Designing a minibinder for SarZ

The target is the HTH-type transcriptional regulator SarZ.

Target sequence: MAKTELKILIGLHRAVNYIDRQSTKIFSEYNLTMGQFAVLEALYHKGDMTIGQVQEKILSSSGTIPLIINNLEKRGYLIRKADSKDKRRCILHITAQGQELIGQVYPRNEARIIELMTHWTDEEKEQLAILLKKFGDEMNGEKD

Starting binder: SDPSDITQEFLDIANEDVADGEEDVAKARAAGSDDLAAYTARLKRFQNLRGMVLAQMERQRQQ

Structure prediction before any mutation:
Amino acid sequence: MAKTELKILIGLHRAVNYIDRQSTKIFSEYNLTMGQFAVLEALYHKGDMTIGQVQEKILSSSGTIPLIINNLEKRGYLIRKADSKDKRRCILHITAQGQELIGQVYPRNEARIIELMTHWTDEEKEQLAILLKKFGDEMNGEKD
Amino acid sequence: SDPSDITQEFLDIANEDVADGEEDVAKARAAGSDDLAAYTARLKRFQNLRGMVLAQMERQRQQ
């Protein structure tokens, strides 16, 4: 019976779209796209990364990430540094200006996401997280 | 009558999502946004979902 699975699939896509639209409203106040926020957030929390590492983490098309990085560099939010182990590779580094921006945007976005989920109890949120984790376990389940 | 059936409400939702996605792509394209590829992919996903809804509703009519 595909009806229930279709409803779940529709619900998942709508939930992600709804959350993304709320976050995008916040990002737009800082003239950030969702992709720009994702790259800055990754650098802020994970530290310096190569372009390949950013692409893998964000799961975006390879044609999109270079454009996002160029736009962030033009705005002074990140710089490219030479990789000390391979001078042909660039390491992306978030600037002090980028850190200041993310420091303002990230807490607002986090608070909004929490607010969006207040219609669920803590127990319901925990159970939903467990159910959704099963997709991740299936994709990675036999690889250590 | 089957409470699990895909209803007109699901199709109305799917149509709204496609329409919203079309608007987002148009805005991103006009602005030269570096999110254009992401919005384009999202529109495609909602178009595919609408297709699944329509196909399921057609199967229900034939039962």
């Amino acid at each position: 019976m595909a009806k229930t699975e279709l409803k779940i699939l529709i619900g998942l896509h709508r939930a992600v779209n709804y959350i993304d639209r709320q976050s995008t409203k916040i990002f737009s106040e800082y003239n950030l796209t969702m992709g720009q926020f994702a790259v800055l957030e990754a650098l802020y929390h994970k530290g310096d990364m190569t372009i390949g590492q950013v692409q893998e983490k964000i799961l975006s098309s390879s044609g999109t990430i270079p454009l996002i990085i160029n736009n962030l560099e033009k705005r002074g939010y990140l710089i490219r540094k030479a990789d000390s182990k391979d001078k042909r590779r660039c390491i992306l580094h978030i600037t002090a200006q980028g850190q200041e921006l993310i420091g303002q945007v990230y807490p607002r976005n986090e608070a909004r996401i929490i607010e969006l989920m207040t219609h669920w109890t803590d127990e319901e949120k925990e159970q939903l997280a467990i159910l959704l984790k099963k997709f991740g376990d299936e994709m990675n389940g036999e690889k250590d | 009558s089957d409470p699990s059936d895909i209803t007109q409400e699901f199709l109305d939702i799917a149509n709204e999502d496609v329409a919203d996605g079309e608007e987002d792509v148009a805005k991103a394209r006009a602005a030269g946004s570096d999110d254009l590829a992401a919005y384009t992919a999202r529109l495609k996903r909602f178009q595919n979902l609408r297709g699944m809804v329509l196909a399921q509703m057609e199967r229900q009519r034939q039962q």

All structures and binding outcomes here are computed predictions, not measurements.

Q: How does the starting binder respond to D17Y+L49Y, in helices 1 and 2 respectively?

A: Computed binding drops sharply. Binder D17 forms a salt bridge with target R14, and L49 rests against target L9 and H13. The variant has no reliable pose. Lost charge pairing or crowding by the rings could be responsible.

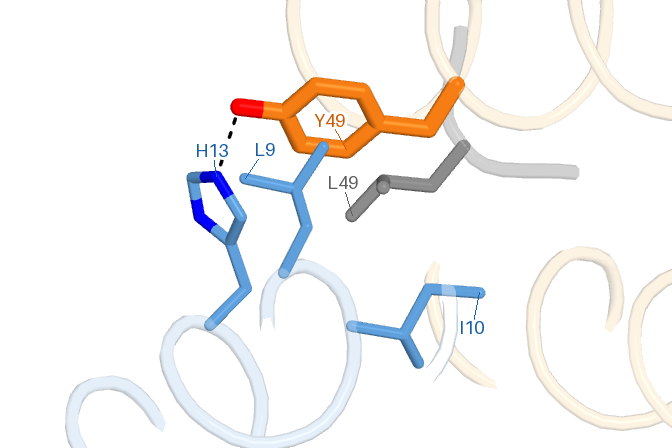
L49Y is shown near target L9, I10 and H13, with the old side chain gray, the new one orange and target residues blue. These views use one predicted model apiece and draw its polar contacts as dashes; some don't hold up in repeat predictions, and the text doesn't count them.

Q: What about D34G+R42M, in the loop between the helices and in helix 2?

A: It underperforms badly in silico. Binder D34 hydrogen-bonds to target T33, Q36 and N71 and lies against L67 and I68, while binder R42 hydrogen-bonds to target N17. Neither replacement can make those side-chain bonds, which may explain why no convincing complex emerges.

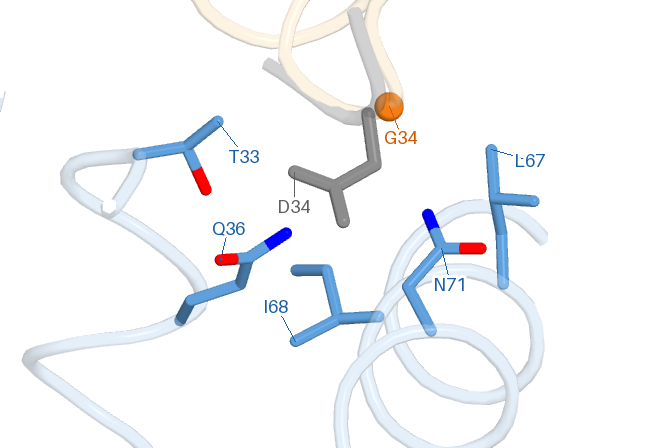
D34G, overlaid on the earlier pose, is shown with target T33, Q36, L67, I68 and N71.

Q: How do the loop substitutions D5Y+D34E fare?

A: The variant is expected to be a much weaker binder. Tyrosine cannot reproduce binder D5's salt bridge to target K3, and glutamate keeps the charge at 34 but extends its reach. The pose is too uncertain to assign blame.

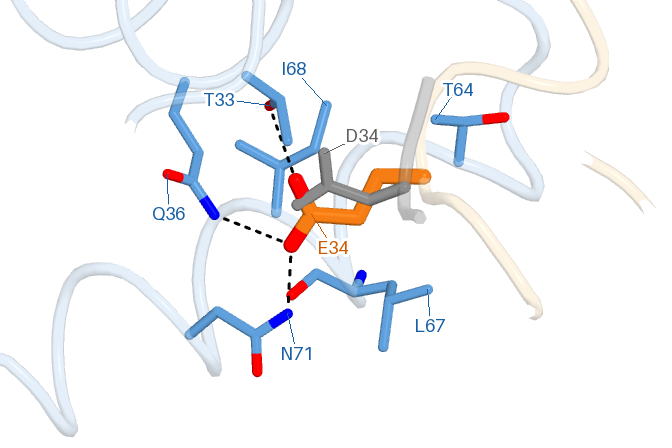
D34E is shown with target T33, Q36, L67, I68 and N71.

Q: What follows from I6Y+D35E, in the N-terminal loop and at the start of helix 2?

A: The pair is predicted to be severely damaging. Binder I6 nestles against target L6 and K7, and D35 hydrogen-bonds to the backbone of target M34 and G35. Larger side chains may fit these sites poorly, though no dependable pose shows how.

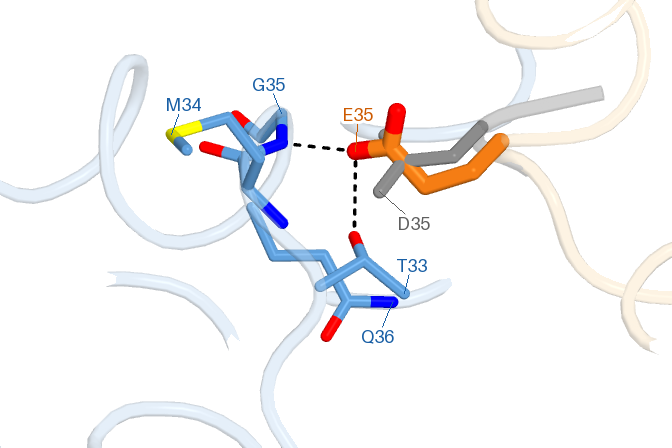
D35E is shown with target T33, M34, G35 and Q36.

Q: What happens with S33W+D35N, where the loop meets helix 2?

A: Computed binding falls steeply, leaving no trustworthy pose. Binder S33 only grazes target T33, and tryptophan adds considerable bulk there. Asparagine keeps D35's shape but loses the charge that suits backbone NH groups. Either change could be the cause.

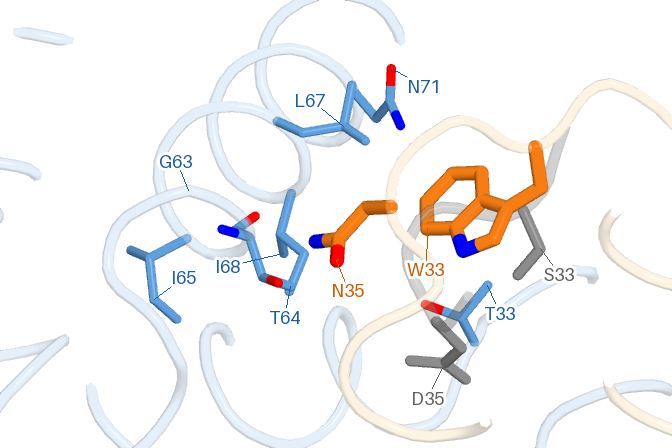
S33W+D35N, overlaid on the earlier pose, is shown near target T33, T64, L67 and N71.

Q: What does R42V do alone in helix 2?

A: It is predicted to be tolerated, with no real gain, so the starting design remains the running best. Valine gives up the hydrogen bond to target N17, and binder D34 loses some contacts. Binder F46 and L49 pick up packing on target R14 and I10 respectively, perhaps compensating.

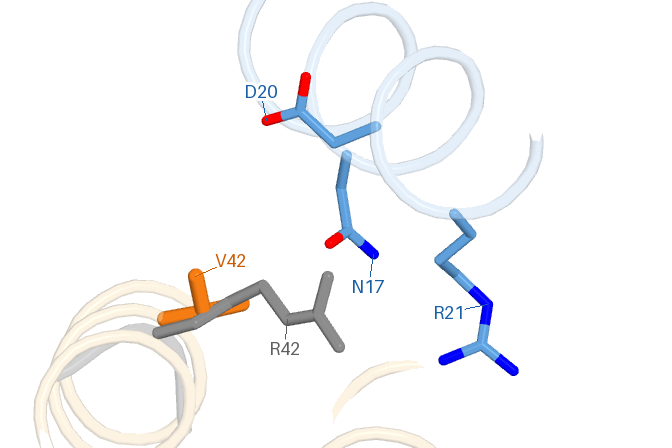
R42V is shown with target N17, D20 and R21.

Q: How does D5M+Y39F, in the N-terminal loop and helix 2, compare?

A: It underperforms in silico. Binder M5 makes a backbone hydrogen bond to target K7, but the salt bridges from binder positions 2 and 5 to target K3 disappear. Position 39 is peripheral with either ring, so the lost charge pairing is the likelier cause.

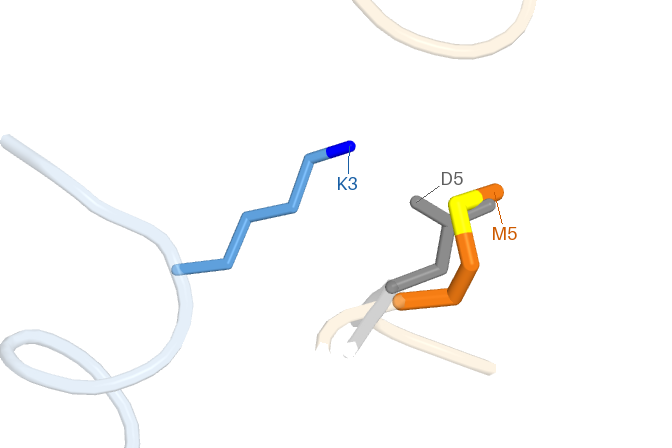
D5M is shown with target K3.

Q: What is the effect of A37R in helix 2?

A: Computed binding goes down. Alanine skims target T64, and arginine merely brushes target S61, S62 and G63. Binder D34 meanwhile loses its hydrogen bond to target N71 and its packing on Q36 and L67. R42V shows the same losses without a penalty, so they do not fully explain this result.

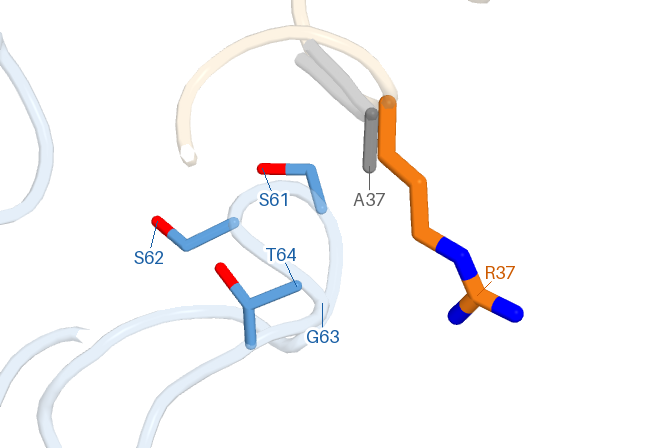
A37R is shown with target S61, S62, G63 and T64.

Q: How does F10D+R42K, with a substitution in each helix, perform?

A: It outperforms the starting design in silico and becomes the running best. Binder F10 lies against target K7 and I10, whereas D10 makes only faint contact with K7. Binder K42 keeps the hydrogen bond to target N17, though near the like-charged R21. An acid may suit this basic target helix, but the contacts do not clearly explain the gain or credit either substitution.

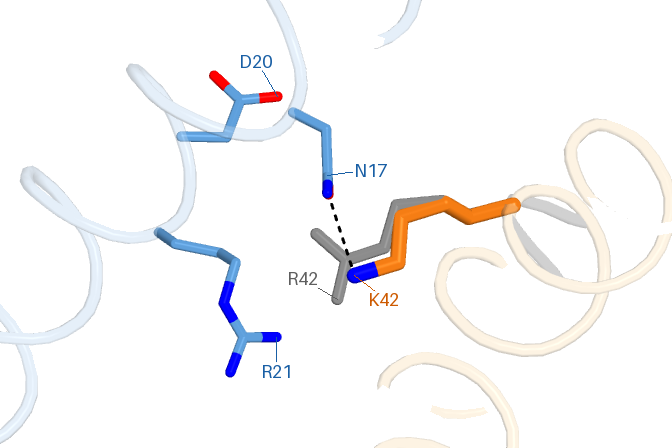
R42K is shown with target N17, D20 and R21.

Q: On this background, what does D35I do at the start of helix 2?

A: The variant is expected to be a weaker binder. Isoleucine touches target S62 but forfeits the hydrogen bonds to the backbone of target M34 and G35. Together with the earlier glutamate and asparagine variants, this suggests that the site prefers a short, charged hydrogen-bond acceptor.

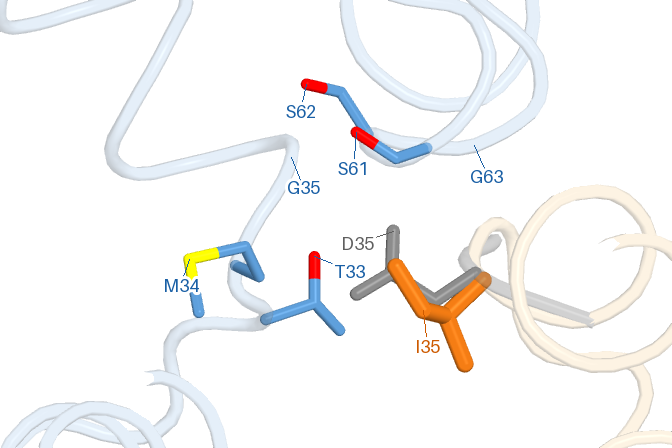
D35I is shown with target T33, M34, G35 and S62.

Q: What comes of D17L in helix 1?

A: It is predicted to be advantageous and joins F10D+R42K in the running best. Leucine trades the salt bridge for packing against target H13, R14 and N17. Binder E16 takes over the pairing with R14, and binder D10 and I13 settle against target I10. The gain plausibly comes from adding nonpolar contact while R14 still has a partner.

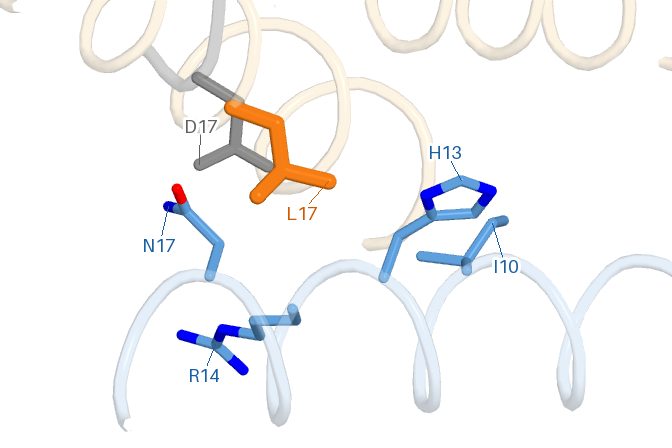
D17L is shown with target I10, H13, R14 and N17.

Q: How does L17H+L49F, in helices 1 and 2, turn out?

A: Computed binding plunges, and no credible pose remains. Both binder leucines lie against target H13, with L49 also reaching target L9 and I10. As with D17Y+L49Y, rings may be a poor fit here, but neither variant separates the two positions.

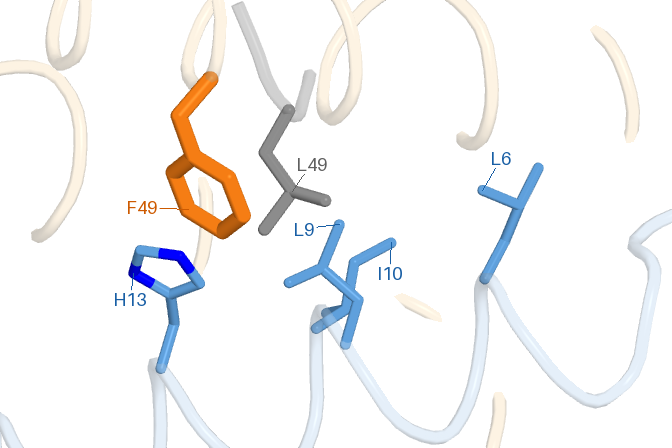
L49F is shown with target L6, L9, I10 and H13.

Q: What about M52T+Q56W, toward the end of helix 2?

A: The variant performs about the same in silico and is not kept. Binder T52 sits against target L6, which methionine hardly reaches. W56 retains glutamine's contact with L6, adds packing on target A2 and K3, and hydrogen-bonds to the M1 backbone. These additions may count for little because chain ends tend to be mobile.

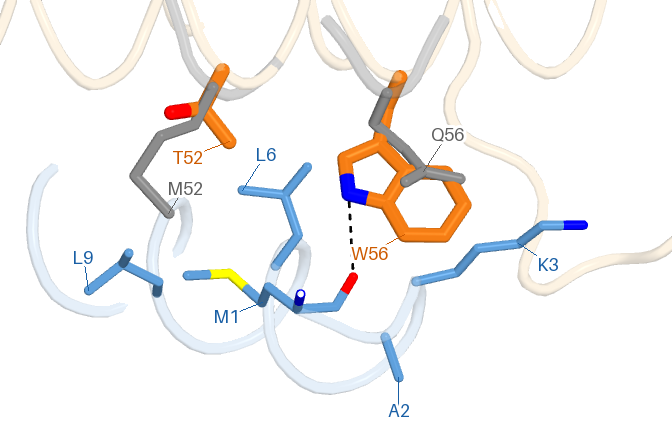
M52T+Q56W is shown with target M1, A2, K3, L6 and L9.

Q: What results from E23L+Y39F, in helices 1 and 2?

A: Computed binding is essentially unchanged, and the running best stands. Leucine loses binder E23's salt bridge to target R21, while position 39 stays marginal. Binder D20 also pairs with R21, which may make E23 dispensable.

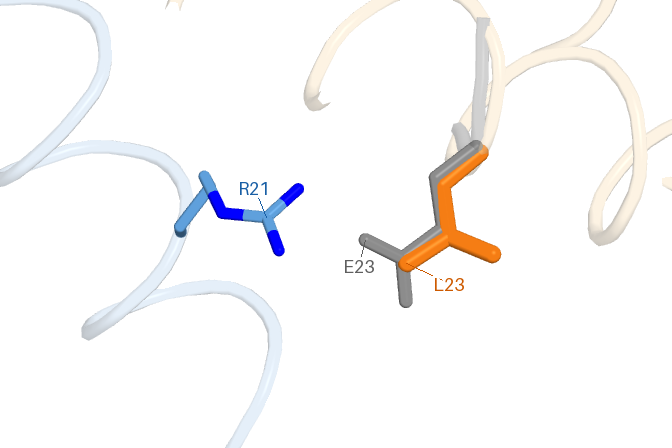
E23L is shown with target R21.

Q: How does E16L+D20P in helix 1 fare?

A: It is predicted to be damaging. Binder L16 has no stable target contact to replace the salt bridge with R14. P20 loses the hydrogen bond to target N17 and the salt bridge to R21, and binder E23 lets go of R21 too. Lost charge pairing and proline's tendency to distort helices are both plausible causes.

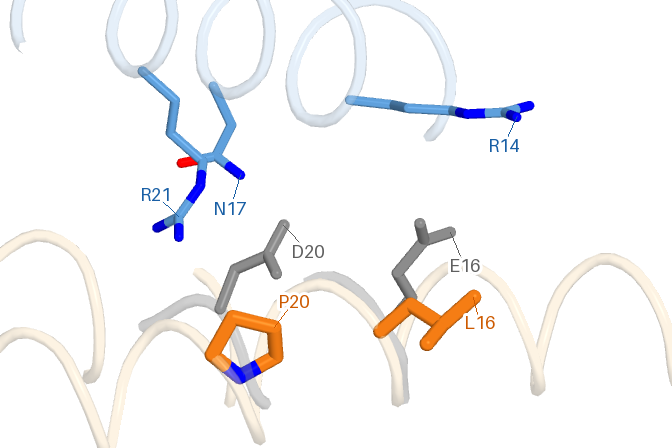
E16L+D20P is shown with target R14, N17 and R21.

Q: What happens with the loop substitutions I6K+D34E?

A: The variant underperforms the running best in silico. Binder E34 preserves the hydrogen bonds to target T33, Q36 and N71. Binder K6, however, loses isoleucine's packing on target L6 and scarcely meets K7, while binder D2 and D5 lose their salt bridges to target K3. A positive charge beside these lysines seems the likelier problem, although D34E is never tested alone.

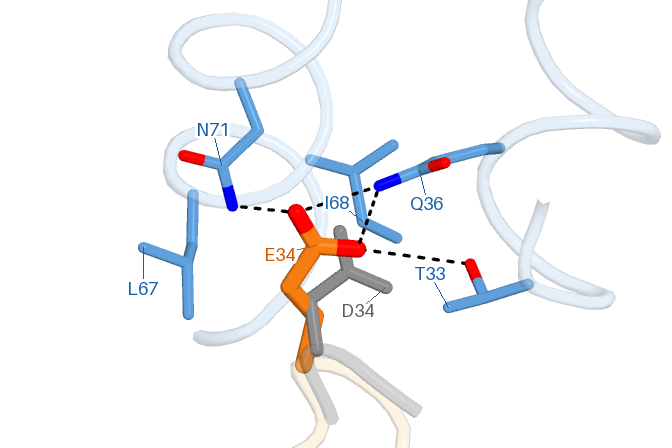
D34E is shown with target T33, Q36, L67, I68 and N71.

Q: What does S4D do in the N-terminal loop?

A: It is predicted to be neutral and is not carried forward. Serine lightly touches target K3, T4 and K7. Aspartate leans on K3 without forming a salt bridge, perhaps because binder D2 and D5 already serve that lysine.

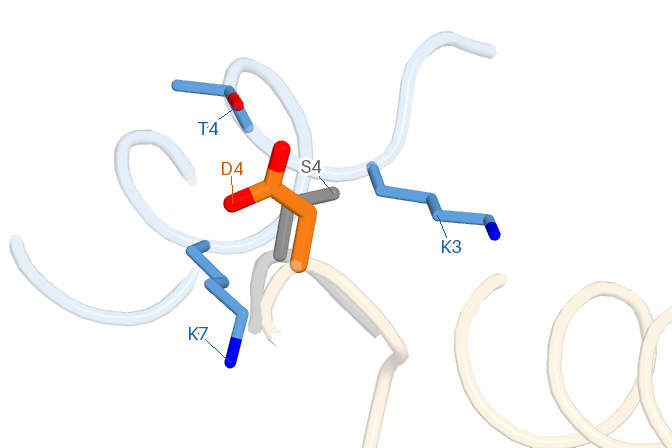
S4D is shown with target K3, T4 and K7.

Q: And S4D+F46H, which adds a helix 2 substitution?

A: Computed binding again stays about level, leaving the running best in place. Binder D4 rests on target K3, and H46 lies against target H13 and N17 just as phenylalanine does. This partly polar site appears to accept either ring.

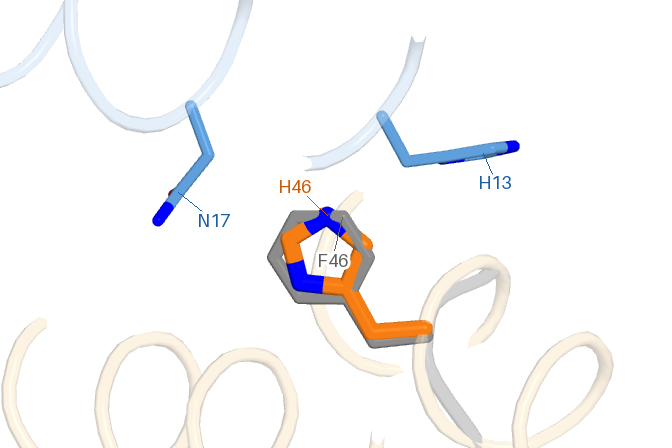
F46H is shown with target H13 and N17.

The overall best design carries F10D+D17L+R42K. It has a confidently modelled interface and is expected to be a far stronger binder than the starting design.

Final binder: SDPSDITQEDLDIANELVADGEEDVAKARAAGSDDLAAYTAKLKRFQNLRGMVLAQMERQRQQ

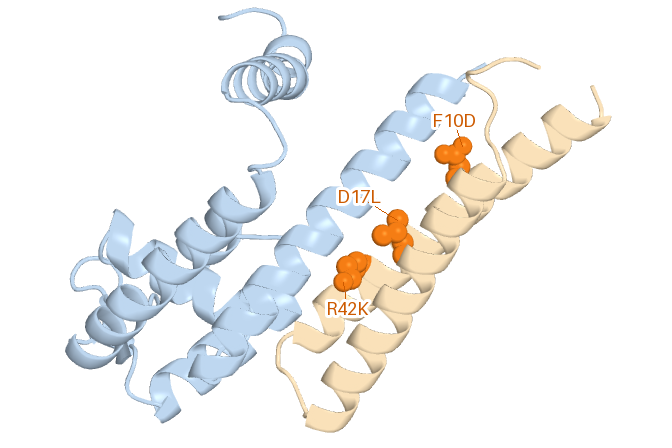
The final complex is shown with the target pale blue, the binder pale orange and side chains that differ from the start as orange spheres.

The predictions favor acidic binder residues along the target's basic N-terminal helix: D2 and D5 facing K3, D10 facing K7, E16 facing R14, and D20 facing R21 with support from E23 and D24. Alongside them, they favor aliphatic side chains at binder positions 6, 13, 17, 49 and 53, covering target L6, L9, I10, H13 and the stem of R14. Binder position 46 accepts phenylalanine or histidine, and K42 hydrogen-bonds to target N17, though valine is tolerated there in the starting design.

At the second patch, the predictions favor aspartate at binder 34, for target T33, Q36 and N71, and at binder 35, for the backbone of target M34 and G35. They argue against isoleucine at binder 35 and arginine at 37. On the evidence of paired substitutions only, they also disfavor rings at 17 and 49 together, lysine at 6, proline at 20 and removing the acid at 5.